# Reading an antibody interface on an HPr domain, one substitution at a time

The target is an HPr domain-containing protein from Thermoactinomycetaceae. The binder is an antibody Fv, a VH paired with a VL. Everything said here about structure or binding was computed, not measured, so whether any of these designs really binds is unknown.

Residues are numbered sequentially along each chain.

Target sequence: MPVRKKRNFTIRAKPSLREVTQFVETARRYSSHIMVCHGKITANSKGLLGLVSLFVGVESGDQLVLTAAGPDAEQALKQLSDFFHNIPIYEGTSLEASVQNEQTSR

Starting design: VH: EVQLVESGGGLVQPGGSLRLSCAASGFTFISYTMHWVRQAPGKGLEWVAGILSIVNFAYYADSVKGRFTISADTSKNTAYLQMNSLRAEDTAVYYCARRGDDDEDDFDYWGQGTLVTVSS VL: DIQMTQSPSSLSASVGDRVTITCRASQDIIKYLAWYQQKPGKAPKLLISWASSLQSGVPSRFSGSGSGTDFTLTISSLQPEDFATYYCQQNFRILVTFGQGTKVEIK

Backbone model:
Amino acid sequence: MPVRKKRNFTIRAKPSLREVTQFVETARRYSSHIMVCHGKITANSKGLLGLVSLFVGVESGDQLVLTAAGPDAEQALKQLSDFFHNIPIYEGTSLEASVQNEQTSR
Amino acid sequence: EVQLVESGGGLVQPGGSLRLSCAASGFTFISYTMHWVRQAPGKGLEWVAGILSIVNFAYYADSVKGRFTISADTSKNTAYLQMNSLRAEDTAVYYCARRGDDDEDDFDYWGQGTLVTVSS
Amino acid sequence: DIQMTQSPSSLSASVGDRVTITCRASQDIIKYLAWYQQKPGKAPKLLISWASSLQSGVPSRFSGSGSGTDFTLTISSLQPEDFATYYCQQNFRILVTFGQGTKVEIK
């Protein structure tokens, strides 16, 4: 009976398609069952269709929740939440993300 | 029950254009990604493009990027492949296939294929 | 892109033989590996998902194994209807790739 662990975070910028695909590919490296939640919408972190559909409705400053169950759940949650804190700024700084860049965990 | 039927193949000159269709039936179209996979005569399978029809999000193999456009009309349960700037190496049978969103899912149903010949 | 390399490119075997086909990925794909059978003039048919999960209706003489970069399709007792070309395919990345194929001919 695995206990689901969770981690909340605020997204700095709406992720691009490339970033969503990299997130999916990163999540697939973990054996845990990992879900992404935005409000009442939930998607499997390892499924591209559901995750892209979820992120269409996500804006800068929104709260997201990751949940995970499995032997590597804590590692998965840390790596995947850090993924969104470290989203690179492309071709100049995103205007909606300029205030959030000071939340770097390292 | 699940059926995928490709159409629109034919003979076309280099530099020409062609539009393929894949009519789907027997399943909930928006619950699957739709894909095109091609096979040149006597050669292996090559994935070409895929689409998430619910959000009209498309992605492509490098060999066709910029020349081909995959799209879908969810009201008609149909995926399309618009092929522009065709080259001789695009000559192939083009298959339509579906994939579910479970991470264990793969291309479980395929159409019969439609032949595209690019020749002067 | 992840390259998928199959070995051998072709083989001939007798009915009843054990046949083994290998597939190597250029990077770790965990178990995101499928096997397909294709007979001449027909569309491919999915045999195995998740490296080892047999699809419904596929005979139990087919089995898959492996993880990471090295994968194997085994036919435990080759039958005349198993004459076909077999493809492996990774679905770890959004950009799907197939192996070059292995043609199995019955003596």

In its predicted pose, the starting design covered a patch with two characters. One part is greasy: the target's helical residues L48, L49 and V52, with L17 and T21 nearby. The other is charged: E25, R28 and R29.

VH worked mostly on the greasy part. T33, L52 and V55 lay against it, F57 covered L17, and the side chain of D101 hydrogen-bonded to the backbone of L48, L49 and G50. VL worked mostly on the charged part. Y32 and F92 rested on R28, R93 formed a salt bridge with E25, and I94 reached T21 and L48. One awkward spot was VH R99, which sat near R28, a like charge.

Each variant below changed the working design, meaning the best one so far.

## VH: D to N at position 101

D101 sits in CDR-H3. Besides its hydrogen bonds to the target's backbone, it touched G47 and L49. Asparagine is nearly the same size and still polar, but has no charge.

Put simply, D to N was predicted to make this binder stick to the target less tightly, and the working design stayed as it was. The model could not place the variant reliably, so no new contacts can be read. The lost negative charge is the likeliest reason.

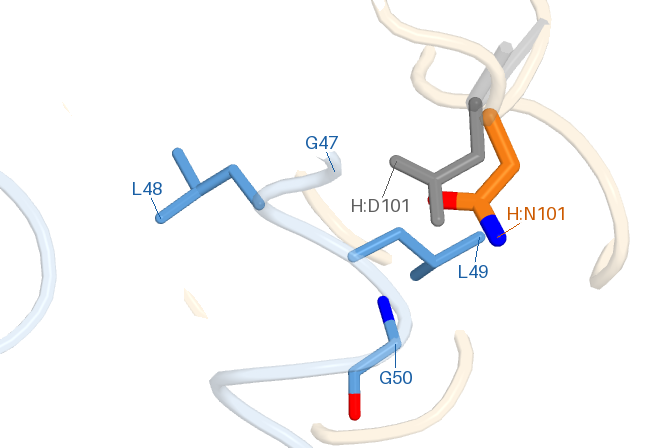
VH D101N laid onto the working design's pose, with the old side chain in gray, the new one in orange and target residues G47, L48, L49 and G50 in blue. Throughout, dashed lines are the polar contacts of just the one model drawn; the discussion ignores those that don't recur across predictions.

## VH: V to Q at position 55

V55, in CDR-H2, rested on the target's V52, one greasy side chain against another. Glutamine is longer and ends in a polar amide.

Outcome of V to Q: predicted to destabilize the complex with the target. The substitution was dropped. No dependable pose emerged, but a polar group facing a valine is probably a poor match.

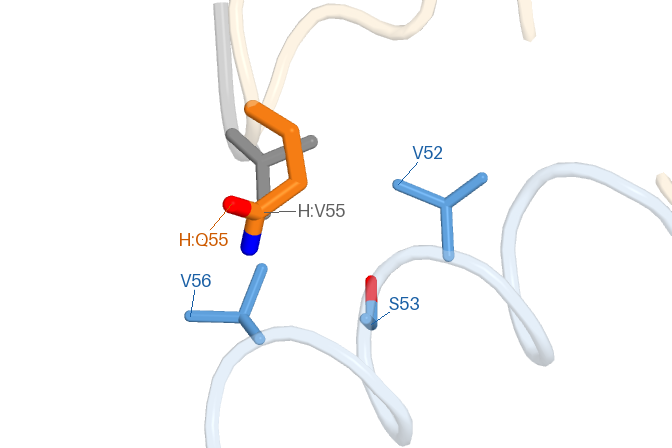
VH V55Q beside target residues V52, S53 and V56.

## VH: D to H at position 101 and D to E at position 103

This variant changed two CDR-H3 acids. D101 kept the contacts described above, while D103 only grazed the target's K46. Histidine brings a ring in place of a small acid; glutamate keeps the charge on a longer side chain.

Carrying both substitutions, the complex with the target was predicted to be less stable than the working design, which was retained. The interface could not be modelled with confidence. Histidine lacks aspartate's compact negative charge, which may explain the result, though the pair was not tested separately.

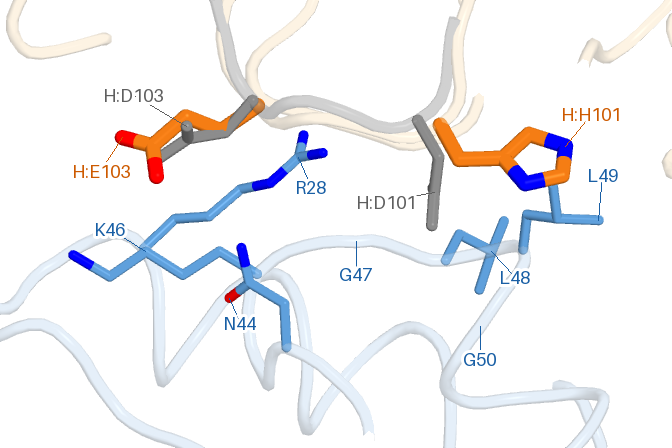
VH D101H and D103E laid onto the working design's pose, near target residues R28, N44, K46, G47, L48, L49 and G50.

## VH: S to N at position 31 and D to E at position 101

S31, in CDR-H1, made only slight contact with the target's L49. At D101, glutamate kept the negative charge but added length.

Put simply, the pair was predicted to make this binder stick to the target less tightly, so neither substitution was carried forward. Again the placement was too uncertain to show contacts. If position 101 was responsible, charge alone is not enough there, and the shorter acid fits better.

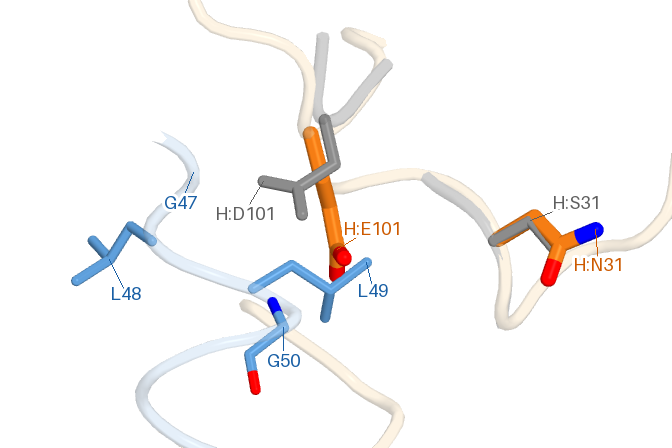
VH S31N and D101E laid onto the working design's pose, with target residues G47, L48, L49 and G50.

## VH: F to V at position 57 and VL: I to E at position 30

F57, in CDR-H2, covered the target's L17. Across the interface, VL I30 in CDR-L1 lightly brushed R28 and R29. The variant shrank the first side chain and gave the second a negative charge.

Outcome of the two substitutions: predicted to destabilize the complex with the target. The working design was unchanged. No trustworthy pose was available. An acid near two arginines looks reasonable on charge, so the loss of phenylalanine's broad surface is one plausible cause, but the pair cannot be untangled.

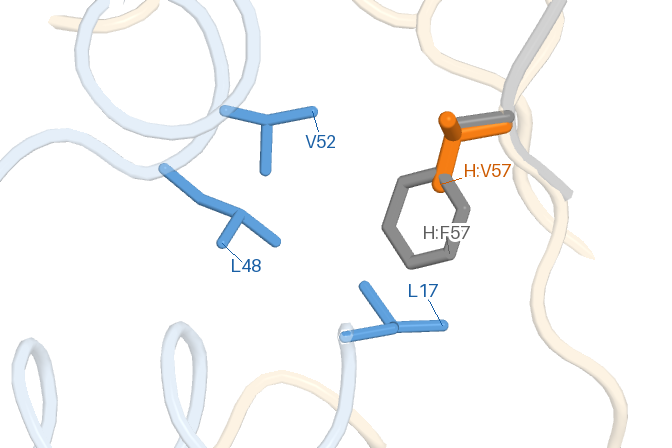
VH F57V laid onto the working design's pose, with target residues L17, L48 and V52.

## VL: F to L at position 92

F92, in CDR-L3, lay against R28 and R29, and its backbone hydrogen-bonded to R28. Leucine is still greasy but has no aromatic ring.

Carrying F to L, the complex with the target was predicted to be about as stable as the working design, so phenylalanine was kept. Leucine made the same contacts, including the backbone hydrogen bond. The ring itself seems to matter little here.

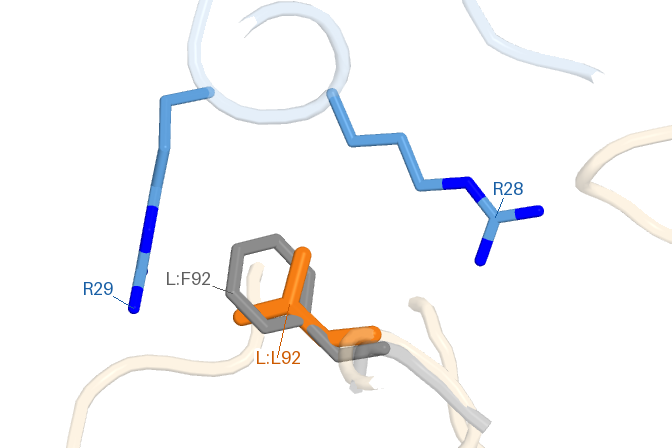
VL F92L in its own pose with the old side chain overlaid, against target residues R28 and R29.

## VL: I to N at position 30 and Y to E at position 32

Both positions are in CDR-L1. I30 skimmed R28 and R29, while Y32 rested on R28. The variant put a small polar group at the first and an acid at the second.

Put simply, the pair was predicted to make this binder stick to the target less tightly, and it was set aside. The model gave no clear binding mode. Glutamate should attract R28, so charge does not explain the result; losing tyrosine's aromatic ring might.

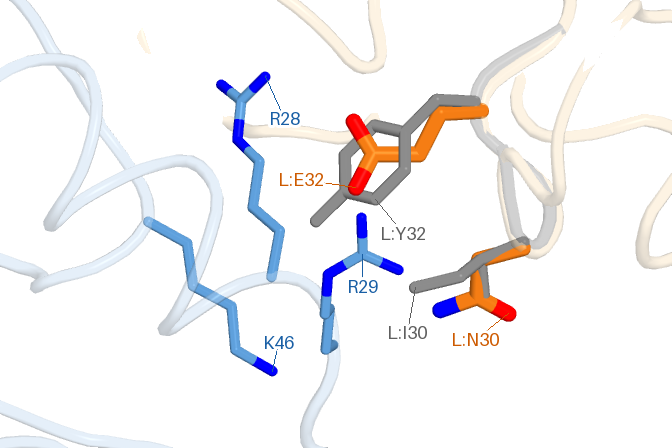
VL I30N and Y32E laid onto the working design's pose, near target residues R28, R29 and K46.

## VL: Y to F at position 32 and F to L at position 92

Here Y32 kept its ring but lost its hydroxyl, while F92 again became leucine. Both original residues contacted R28.

Outcome of the pair: predicted to destabilize the complex with the target. Neither change was adopted. The new contacts could not be resolved. Since F92L alone made little difference, suspicion falls on Y32, whose hydroxyl may matter as well as its ring, unless the two changes only hurt together.

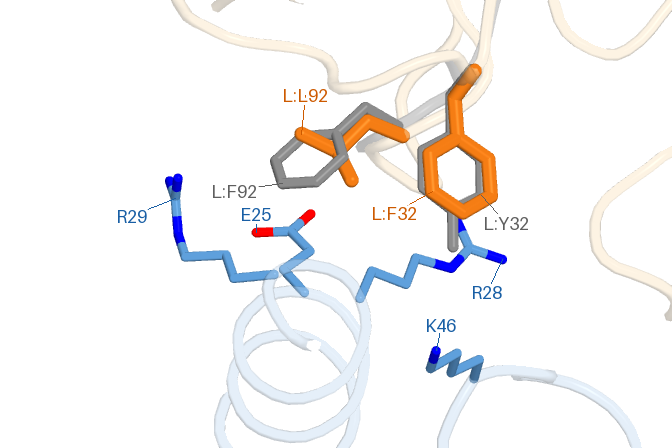
VL Y32F and F92L laid onto the working design's pose, with target residues E25, R28, R29 and K46.

## VH: L to Y at position 52

L52, in CDR-H2, touched L48, L49 and V52 in the middle of the greasy patch. Tyrosine is larger and carries a polar hydroxyl.

Carrying L to Y, the complex with the target was predicted to be less stable than the working design, so leucine stayed. No firm pose was found for the variant. Tyrosine's extra bulk is probably hard to fit among these residues.

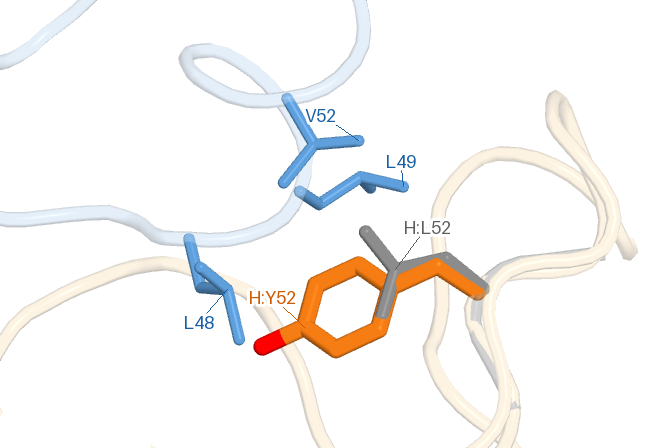
VH L52Y laid onto the working design's pose, facing target residues L48, L49 and V52.

## VH: T to I at position 33 and VL: I to V at position 94

T33, in CDR-H1, sat on L49. I94, in CDR-L3, touched T21 and L48, and its backbone hydrogen-bonded to E25. The variant made the first residue greasier and the second slightly smaller.

Put simply, the pair was predicted to make this binder stick to the target much more tightly, and both substitutions joined the working design. I33 still sat on L49. V94 kept its earlier contacts and added one with E25. Isoleucine suits a leucine neighbor better than threonine does, but the credit cannot be divided.

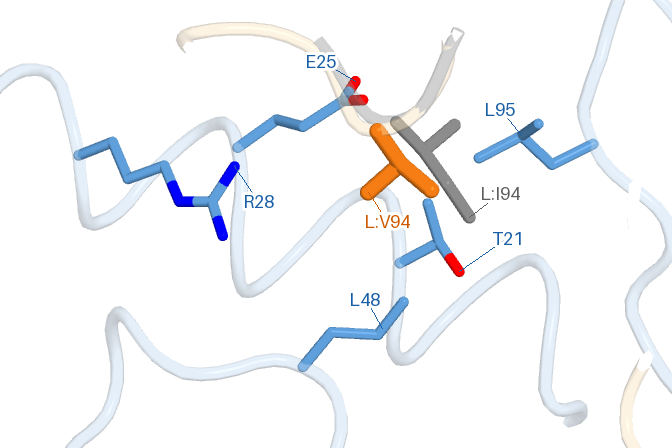
VL I94V in its own pose with the old side chain overlaid, near target residues T21, E25, R28, L48 and L95.

## VH: E to L at position 104 and VL: V to L at position 94

E104, in CDR-H3, had no steady contact with the target. V94 held the contacts just described. Leucine replaced both.

Outcome of the pair: predicted to strongly destabilize the complex with the target. The working design kept E104 and V94. The pose shifted, and L94 touched only L48, losing T21, E25 and the backbone hydrogen bond. Leucine's different shape may fit poorly at 94, though E104L could have contributed.

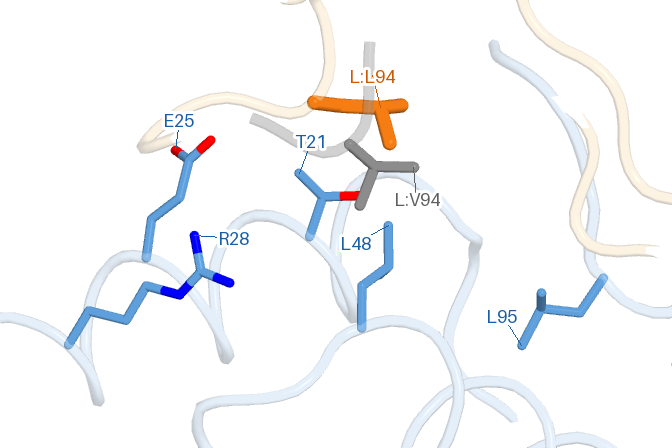
VL V94L beside target residues T21, E25, R28, L48 and L95.

## VH: D to P at position 105

D105, also in CDR-H3, had no steady contact with the target. Proline removes its charge and stiffens the backbone.

Carrying D to P, the complex with the target was predicted to be less stable than the working design, which kept aspartate. P105 grazed R28, while nearby D103 lost its contact with K46. A stiffer loop may have disturbed that neighbor.

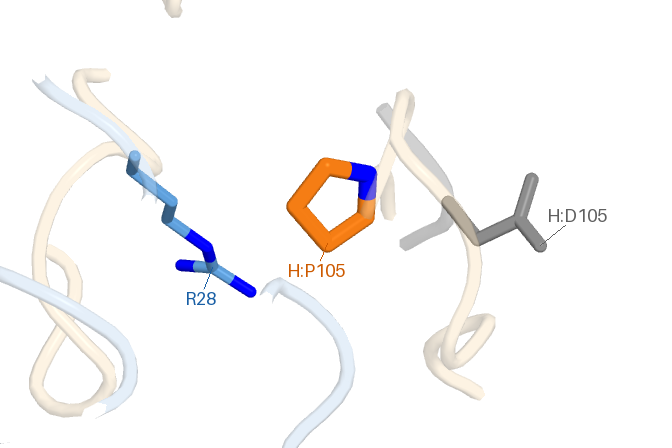
VH D105P beside target residue R28.

## VL: L to P at position 95

VL L95, in CDR-L3, rested on the target's R106. It is next to V94, whose backbone bonds to E25.

Put simply, L to P was predicted to make this binder stick to the target much less tightly, and it was rejected. The variant had no reliable pose. Proline's rigidity probably disturbs a loop that relies on its backbone.

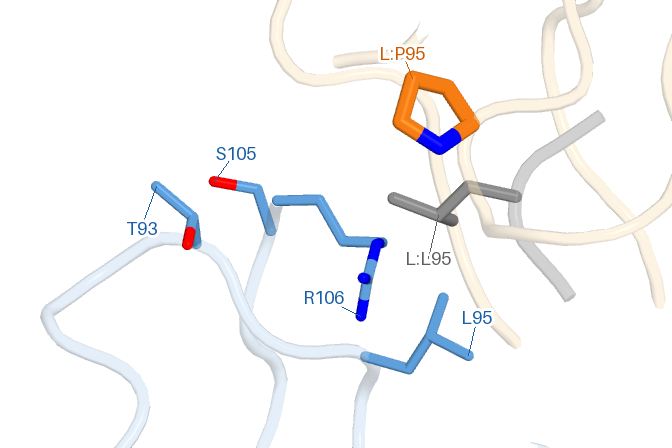
VL L95P laid onto the working design's pose, near target residues T93, L95, S105 and R106.

## VH: L to I at position 52

Position 52 came up again, this time with isoleucine, which has the same size and greasiness as leucine but branches closer to the backbone.

Outcome of L to I: predicted to stabilize the complex with the target. I52 entered the working design. It touched the same L48, L49 and V52, but the pose shifted: I33 gained L48, V55 gained V56 and F57 gained V52, while D103 lost K46. The better fit of the neighboring greasy residues is the likely reason.

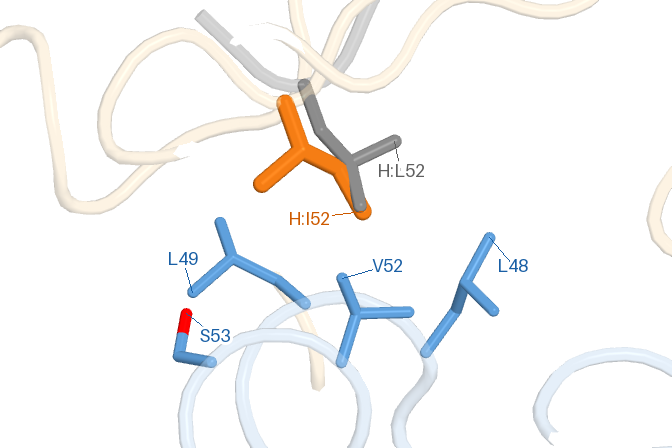
VH L52I with target residues L48, L49, V52 and S53.

## VL: I to R at position 30

I30 was still only skimming R28 and R29. Arginine is long, positively charged and rich in hydrogen-bonding groups, but it would join an already positive neighborhood.

Carrying I to R, the complex with the target was predicted to be more stable than the working design, and R30 was kept. Its side chain hydrogen-bonded to the backbone of R28 and Y30 and lay against R29 and S31. Those contacts probably outweigh the like charge of nearby K46.

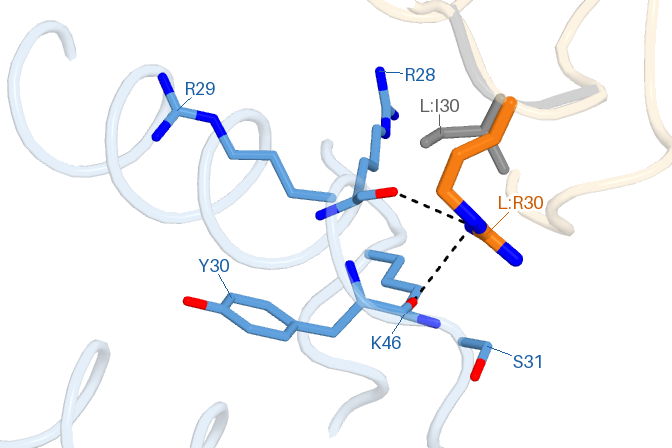
VL I30R in its own pose with the old side chain overlaid, near target residues R28, R29, Y30, S31 and K46.

## The final design

The overall best was this last variant, predicted to bind much more strongly than the starting design. It carries T33I and L52I in VH, and I30R and I94V in VL.

Final design: VH: EVQLVESGGGLVQPGGSLRLSCAASGFTFISYIMHWVRQAPGKGLEWVAGIISIVNFAYYADSVKGRFTISADTSKNTAYLQMNSLRAEDTAVYYCARRGDDDEDDFDYWGQGTLVTVSS VL: DIQMTQSPSSLSASVGDRVTITCRASQDIRKYLAWYQQKPGKAPKLLISWASSLQSGVPSRFSGSGSGTDFTLTISSLQPEDFATYYCQQNFRVLVTFGQGTKVEIK

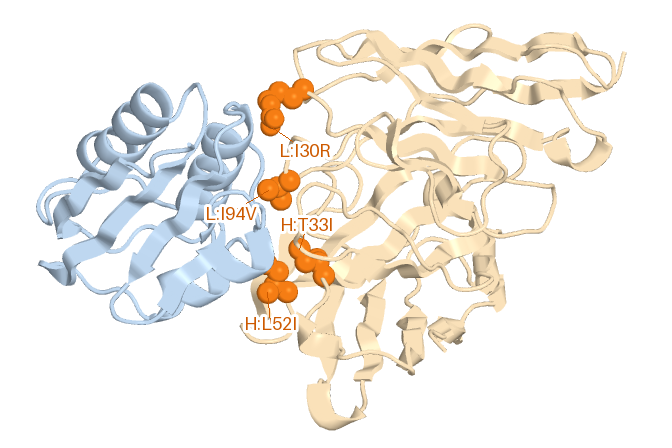
The whole final complex, with the target in pale blue, the binder in pale orange and the side chains that differ from the start as orange spheres.

## What this target wants from a binder

The predictions favor a greasy VH surface over L48, L49, V52 and L17. Isoleucine suits position 52, where tyrosine fared worse, and it probably suits 33, though that change was tested only alongside another. Valine at 55 should not give way to glutamine. Phenylalanine at 57 looks worth keeping, on less certain evidence.

Beside that surface, position 101 wants a short acid. Asparagine alone fared worse, as did the variants containing histidine or glutamate.

On VL, the predictions favor residues that work around the target's arginines. Tyrosine looks best at 32, while 92 accepts phenylalanine or leucine. At 30, a long side chain that can hydrogen-bond to the target's backbone pays off, even a positively charged one. Position 94 appears to prefer valine, with its backbone bonded to E25, though both changes there came with a partner.

What to avoid is polar groups against the greasy patch, extra bulk at VH 52, and proline at VH 105 or VL 95.